Client: My starting design is an 85-residue minibinder against an Asp23/Gls24 family envelope stress response protein from Micromonospora luteifusca. How does it sit?

Target: MTTRPVAGTSPGTNLATGSERHPPDAADVARIAVQAAGLVPGVSVVRPAAVRLDDRSVGLDLHLITWYGHSVPTIAETVRTVVADRVAATTGLSVAVVTVTVDDLLVPGVDVSAAPATVRPEDG

Starting binder: GRRELTFRDRDGNRYTAILDFDPRGSILRRVRVIDRDRNREIPRRYIRIGWEFDPRRGMYIYYVRFLNFDGREAATPVYVPPPPN

Predicted complex (target, then binder):
């Protein structure tokens, strides 16, 4: 199996219904999950997602850093829901579980710990 | 709402963790850790607050981790009761 996606159609990564797309690999799922989690209000950093891809099912482990002033349980529930919905909608995979752990809470403007081990959503 | 707990690390050092929540108990606003043997507060920059699954309780909990004055990591789980619903 090639590591590159097979070019079946040009707009394969947008949310264009997802009909007849090639099955995405774990890296595609991880990218989608991290992007979706990062849009949730109160999330400061999303670390690289751990993905367990099995047949047509996926399990996800996410680690976040969040800002003070938000309900951590509510953020975690929102992230689980948004990530599961976005991954399922984009890939067609069945999302069996999304586990969310919050590694730290930051104080805006005072505690700007840009943790050196924190991975930003860039390739880099 | 305020939560206080006293605990020991594996070396027997005594600490008090203080967690201040909003009045509804849903938003953690502040955390402090006091070394009771030294009567000194652990600096905030040495404290990390996590939210992770505790398999023994079957629920997510806060987890206070910190670097103590001996340069070693210490931690305590903090169980926040669900709202009375």

Consultant: Every structure and outcome here is a computed prediction, not a measurement. The binder's fifth strand pairs with a target strand, Ile49 and Trp51 making backbone hydrogen bonds to target Asp104 and Val102. Trp51 also packs against target Val72, Pro73 and Ala76. Binder Ile27 rests on the target's Gly69–Ser71 loop, and binder Arg44 hydrogen-bonds to target Tyr68 and Leu105.

Client: Does Glu52→Lys/Ala75→Ser make it a better binder?

Consultant: Yes, it is predicted to, and this becomes the baseline. Glu52, on the pairing strand, only grazes target Thr101, whereas lysine packs against it. Binder position 75 makes no lasting contact, though neither mutation is tested alone in this step.

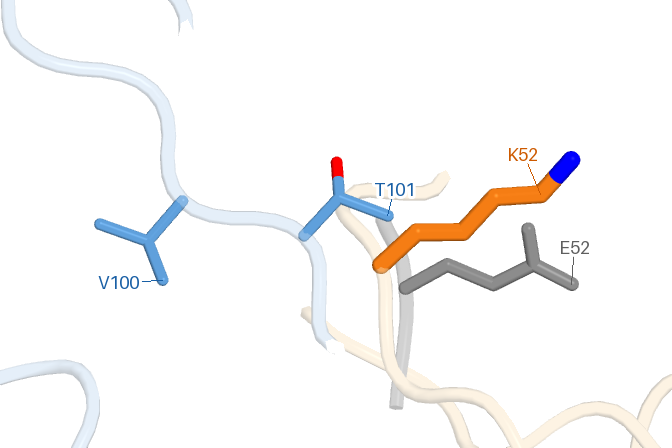
Glu52→Lys near target Val100 and Thr101, with the old side chain gray, the new orange and the target blue. Each close-up shows one of several predicted models, with close polar atoms joined by dashes; the text counts only contacts that most of the models share.

Client: How does Gly50→Lys/Tyr62→Leu look for binding?

Consultant: Very poor; predicted binding deteriorates sharply, with no reliable placement. Gly50 lies close to target Val102 and Asp103, where lysine may not fit, and replacing Tyr62 may sacrifice its packing on target Val72. The baseline stays.

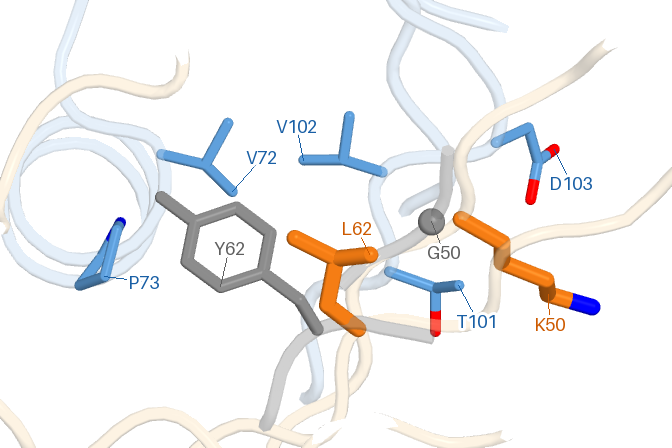
Gly50→Lys/Tyr62→Leu with target Val72, Val102 and Asp103.

Client: Classify the effect of Ile27→Val/Leu28→Lys/Glu73→Gln on binding.

Consultant: Greatly decreased in the prediction, so we drop it. The binder has no convincing position. Valine could cover the target's Gly69–Ser71 loop less fully, and lysine puts charge beside target Leu105. Binder Glu73 is outside the interface.

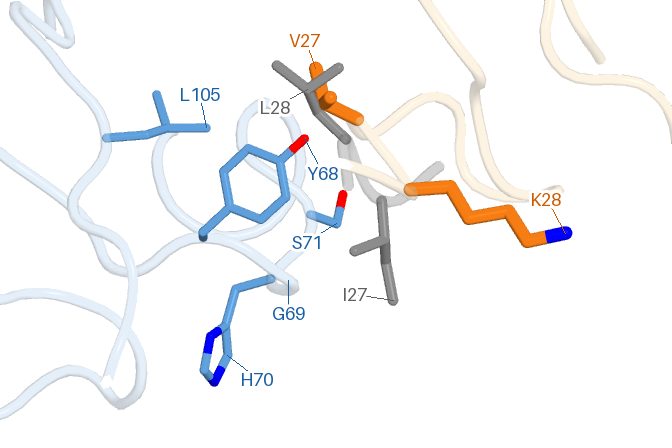
Ile27→Val/Leu28→Lys with target Tyr68 through Ser71 and Leu105.

Client: Which direction does binding move with Ile27→Trp/Ile47→Glu?

Consultant: Steeply downward, as modelled, leaving the docking uncertain and the baseline intact. Tryptophan may be too bulky for Ile27's place on the target loop. Ile47 has no stable target contact, but a charge there could disturb the pairing strand.

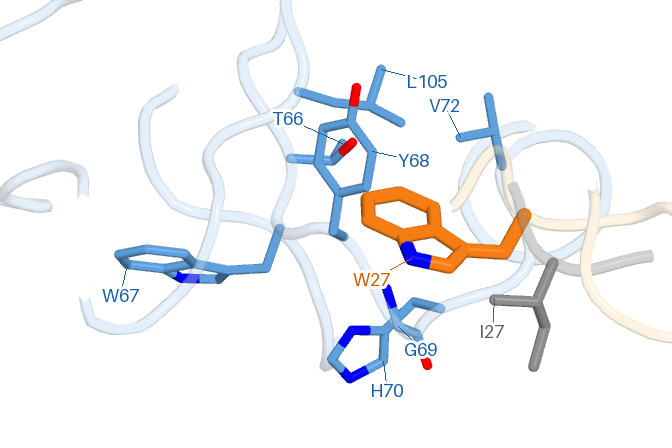
Ile27→Trp laid onto the earlier pose, near target Tyr68, Gly69 and His70.

Client: Does Arg44→Phe/Ile49→Val/Tyr63→Leu make a better binder?

Consultant: No, a much worse one is predicted, with no dependable pose, so it is discarded. Ile49 bonds through its backbone to target Asp104 and Leu105 and packs on the latter, which valine might reach less well. However, Arg44, skimming target Val107, or Tyr63, off the interface, could also matter.

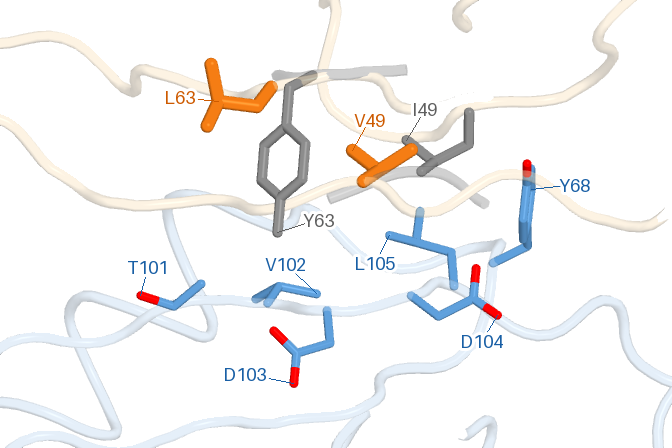
Ile49→Val/Tyr63→Leu laid onto the earlier pose, beside target Asp104 and Leu105.

Client: How does Arg29→Lys/Tyr46→Met/Tyr63→Trp look?

Consultant: Promising: predicted binding improves, and we carry all three forward. None of the new side chains holds a target contact, and Arg29 only brushes target Tyr68, so the effect seems indirect. The binder shifts: Tyr60 trades a hydrogen bond to target Arg80 for packing on Pro73, while binder Lys52 and Tyr62 lose their packing.

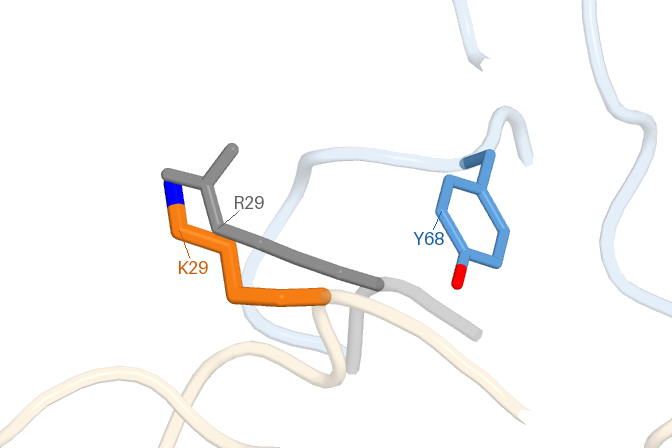
Arg29→Lys near target Tyr68.

Client: Classify the effect of Trp51→Phe.

Consultant: Essentially unchanged in the prediction, so tryptophan stays. Despite a shifted pose, phenylalanine keeps the packing on target Val72, Pro73, Ala76 and Val102 and the backbone bond to Val102. This hydrophobic patch apparently accepts either ring.

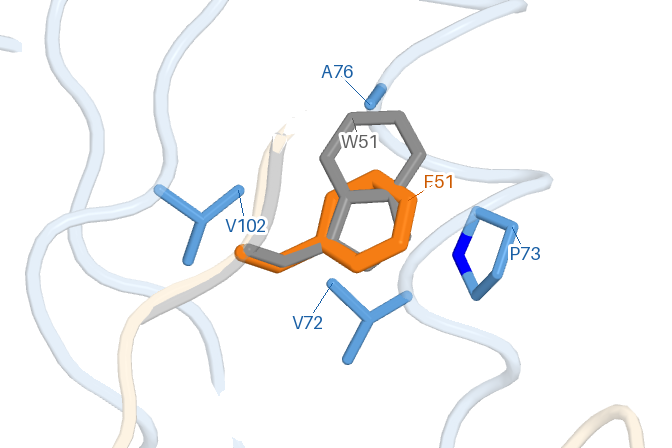
Trp51→Phe with target Val72, Pro73, Ala76 and Val102, the old binder laid onto the new pose.

Client: Which way does binding move with Arg44→Phe alone?

Consultant: Far downward in the model, which cannot place the binder with confidence. We keep the baseline. Arg44 only grazes target Tyr68 and Val107, so lost contacts explain little; this binder loop may tolerate a hydrophobic ring poorly. This mutation could account for the earlier triple's decline.

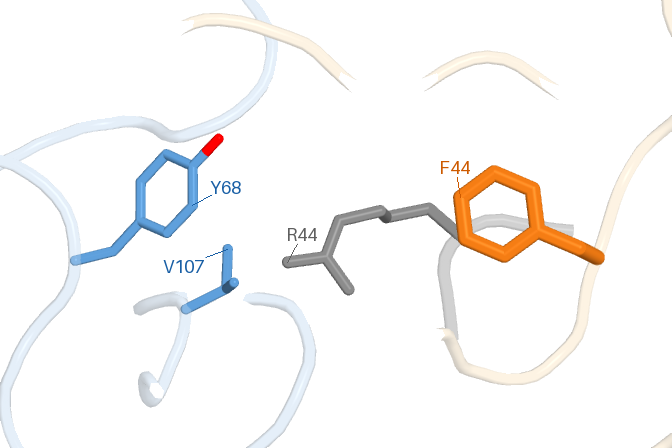
Arg44→Phe laid onto the earlier pose, near target Tyr68 and Val107.

Client: Does Ile27→Val/Gly50→Ser/Tyr62→Asp help?

Consultant: No, predicted binding is far worse and no clear pose emerges, so we leave it. Valine trims the side chain on the target loop, serine may crowd the strand pairing, and aspartate replaces a ring near target Pro73 with a charge. Their shares cannot be separated.

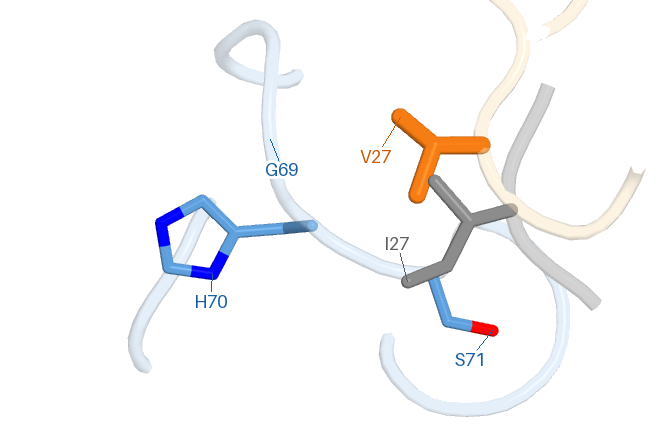
Ile27→Val against target Gly69, His70 and Ser71.

Client: How does Arg48→Leu/Ile49→Trp look?

Consultant: Very poor; modelled binding collapses, along with confidence in the placement. Leucine cannot replace Arg48's salt bridge to target Asp104, and tryptophan may not fit where Ile49 meets target Leu105. Neither is kept.

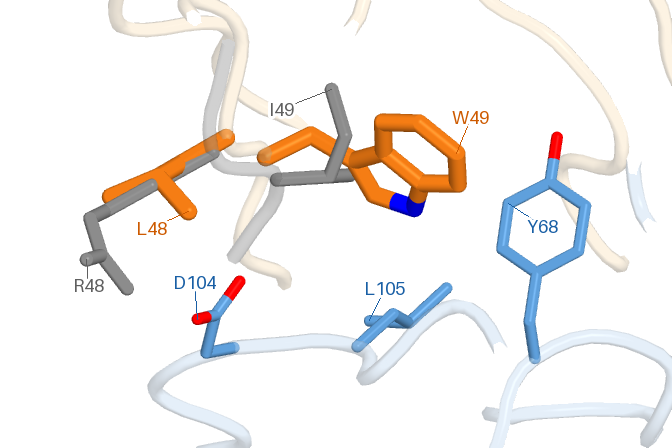
Arg48→Leu/Ile49→Trp laid onto the earlier pose, beside target Asp104 and Leu105.

Client: Classify Leu28→Met/Arg30→Tyr/Tyr62→Phe.

Consultant: Strongly decreased, by prediction, so the baseline holds. Met28 loses leucine's light touch on target Leu105, and Phe62 loses tyrosine's on target Pro73. Yet Tyr30 gains a backbone hydrogen bond with target Tyr68, and binder Ser26 moves its bond from target Ser71 to Val72. These contacts don't explain so large a drop.

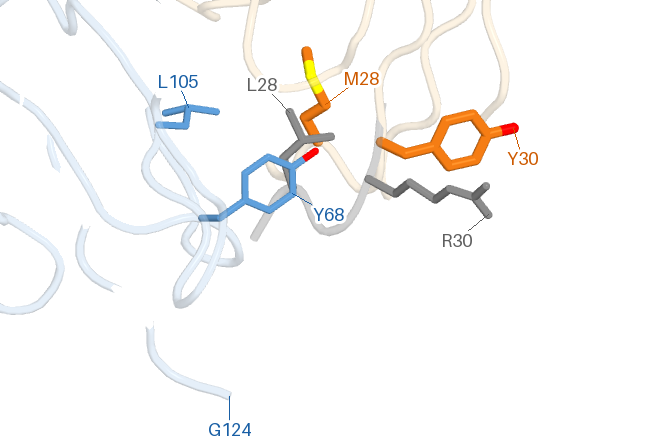
Leu28→Met/Arg30→Tyr with target Tyr68, Leu105 and Gly124.

Client: Which direction with Leu28→Ile/Lys29→Val/Tyr60→Trp?

Consultant: Sharply downward in the prediction, and we pass on it. Ile28 packs on target Leu105, Val29 stays clear, and Trp60 leaves target Pro73 for Thr99 and Val100. As the binder shifts, its Ile49 stops packing on target Leu105 and its Trp51 on target Ala76, perhaps outweighing the gains.

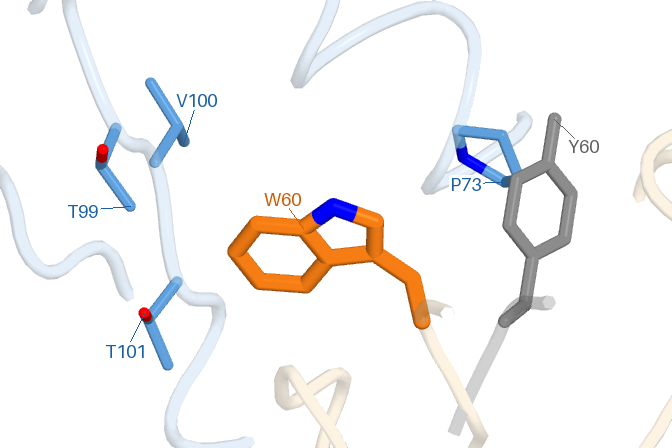
Tyr60→Trp with target Pro73, Thr99 and Val100.

Client: Does Arg30→Lys/Arg48→Gln make a better binder?

Consultant: No, a worse one in the model, so both arginines remain. In a shifted pose, Gln48 still packs on target Asp104 and hydrogen-bonds to the Asp103 backbone, but cannot form the salt bridge. That is the likelier cost, since binder position 30 has only glancing contacts either way.

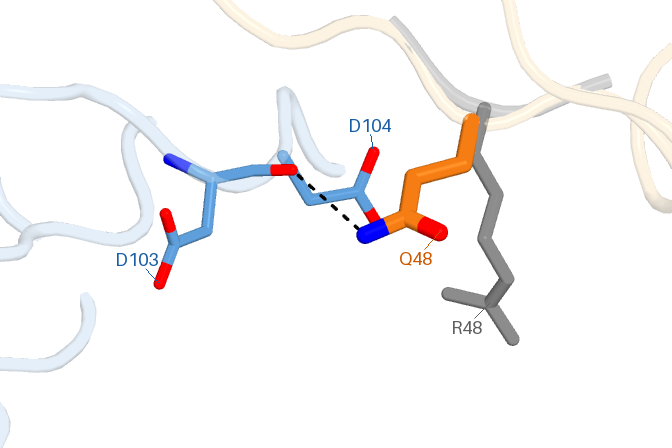
Arg48→Gln beside target Asp103 and Asp104.

Client: How does reverting with Lys52→Glu look?

Consultant: Unremarkable, with predicted binding about unchanged; lysine stays. Both residues merely skim target Thr101, suggesting charge matters little here in this baseline. The pose moves and binder Leu67 meets target Val119 and Arg120, without evident benefit.

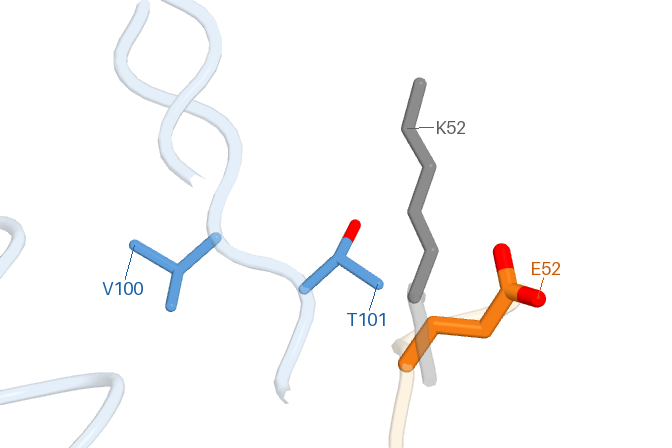
Lys52→Glu near target Val100 and Thr101.

Client: Classify Ser26→Glu/Trp51→Phe/Tyr60→Trp.

Consultant: Decreased, as computed, and not adopted. Glu26 retains the backbone bond to target Ser71, but the binder shifts, Phe51 misses target Ala76 and Trp60 loosens on target Pro73. Since Phe51 alone is neutral, the other mutations or the combination probably carry the cost.

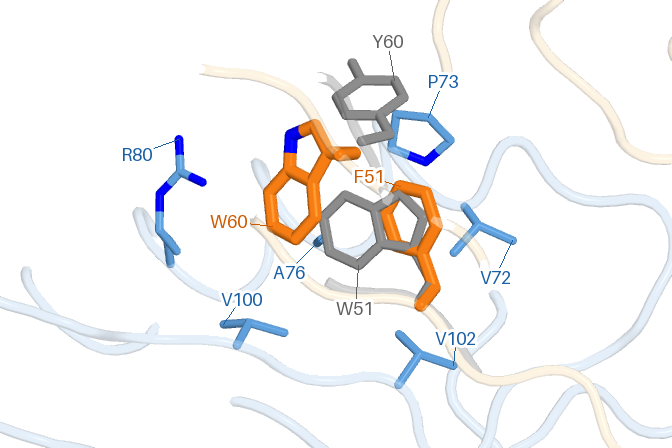
Trp51→Phe/Tyr60→Trp with target Pro73, Ala76 and Val100, the old binder laid onto the new pose.

Client: Which way does binding go with Leu28→Arg?

Consultant: Far downward in the prediction, with no trustworthy pose, so leucine stays. It only lightly touches target Tyr68 and Leu105. Because hydrophobic replacements also appear in poorer designs, its exact shape may matter, perhaps by setting the binder loop.

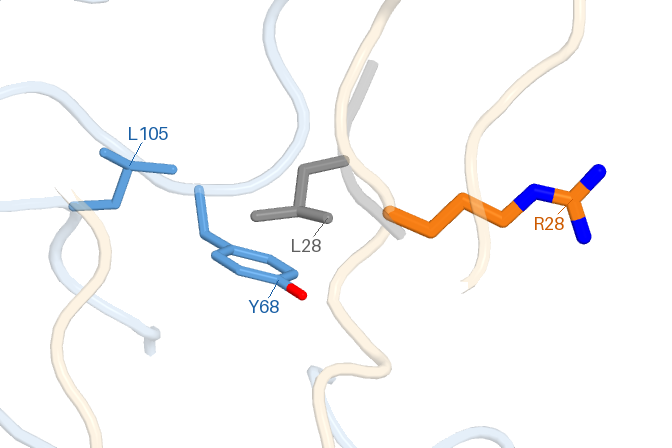
Leu28→Arg laid onto the earlier pose, near target Tyr68 and Leu105.

Client: Does Arg45→Lys improve the binder?

Consultant: Yes, in the model, and it joins the baseline. Lysine gives up a faint contact with target Val110, so the gain seems indirect. Binder Ser26 now packs on target Ser71 and shifts its backbone bond to Val72, while binder Trp51 reaches target Ile75. Binder Ile49 loses its bond to target Asp104 and its packing on Leu105.

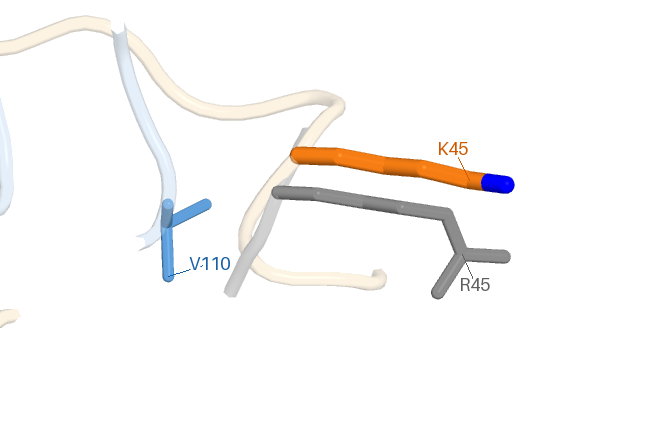
Arg45→Lys near target Val110.

Client: How does Leu28→Phe/Gly50→Leu look?

Consultant: Very poor; predicted binding falls heavily and the placement is unresolved, so we set it aside. Leu28 now packs on target Tyr68, and Gly50 lies along target Val102 through Leu105. Extra bulk at either position could push the partners apart.

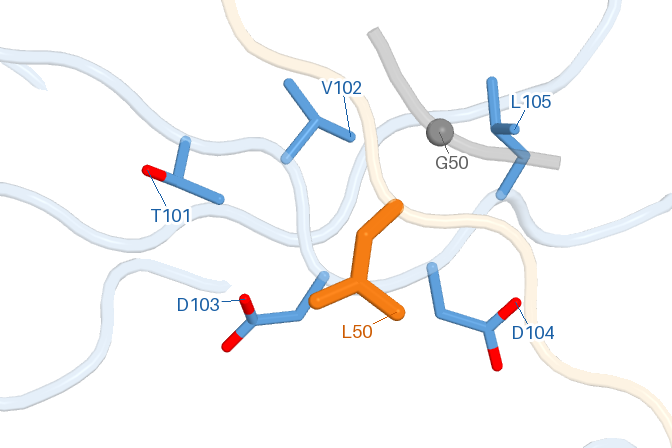
Gly50→Leu beside target Thr101 through Leu105.

Client: Classify Leu5→Ala/Lys29→Arg/Arg44→Asp.

Consultant: Increased, by prediction, and it becomes the baseline. Binder position 5 stays off the interface, position 29 still grazes target Tyr68, and Asp44 gives up arginine's hydrogen bond to that tyrosine. The contacts don't explain the gain, but arginine at 44 is evidently dispensable.

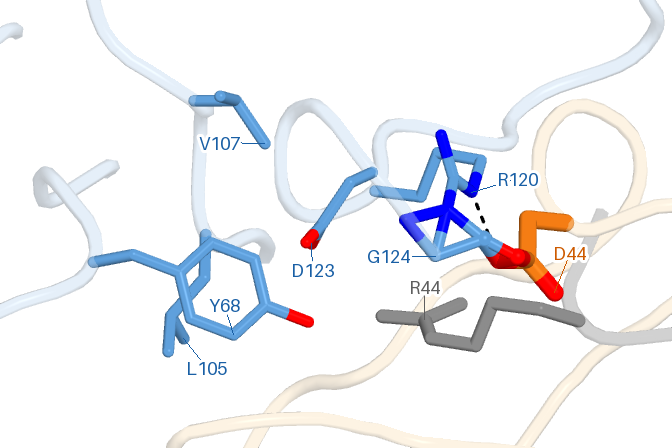
Arg44→Asp with target Tyr68, Leu105, Val107 and Arg120.

Client: Which design is best overall?

Consultant: That last one, predicted to bind far better than the start, with a confidently modelled interface. It carries Leu5→Ala/Arg44→Asp/Arg45→Lys/Tyr46→Met/Glu52→Lys/Tyr63→Trp/Ala75→Ser.

Final binder: GRREATFRDRDGNRYTAILDFDPRGSILRRVRVIDRDRNREIPDKMIRIGWKFDPRRGMYIYWVRFLNFDGREASTPVYVPPPPN

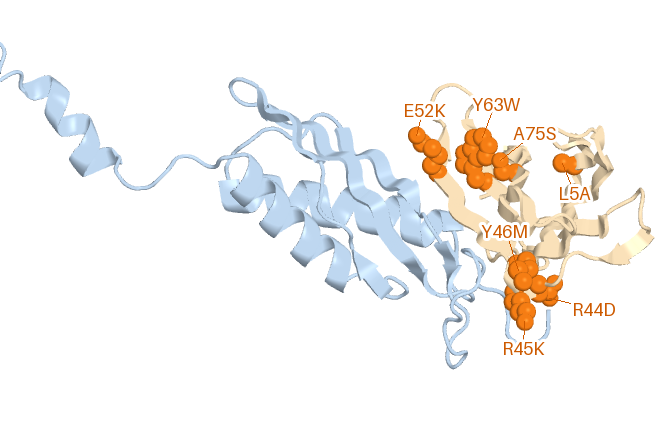
The final complex, target pale blue and binder pale orange, with side chains that differ from the start as orange spheres.

Client: What does this target want from a binder?

Consultant: The predictions favor a strand paired with the target's, with binder Ile49 and Trp51 bonding to the backbones of target Leu105 and Val102. Along it, they favor arginine at 48 for target Asp104, glycine at 50, and an aromatic at 51 for the patch around target Val72 and Ala76. Binder Tyr60 and Tyr62 also cover target Val72, with Tyr60 and Pro83 on target Pro73. Binder Ser26, Ile27 and Leu28 hold the target stretch from Tyr68 to Val72.

They disfavor arginine at binder position 28 and phenylalanine at 44, each tested alone. Replacing binder Ile27, Arg48, Ile49, Gly50, Tyr60 or Tyr62 also looks risky, though those mutations only appear in combinations. The predicted gains come from the rim and beyond, with these central side chains left in place.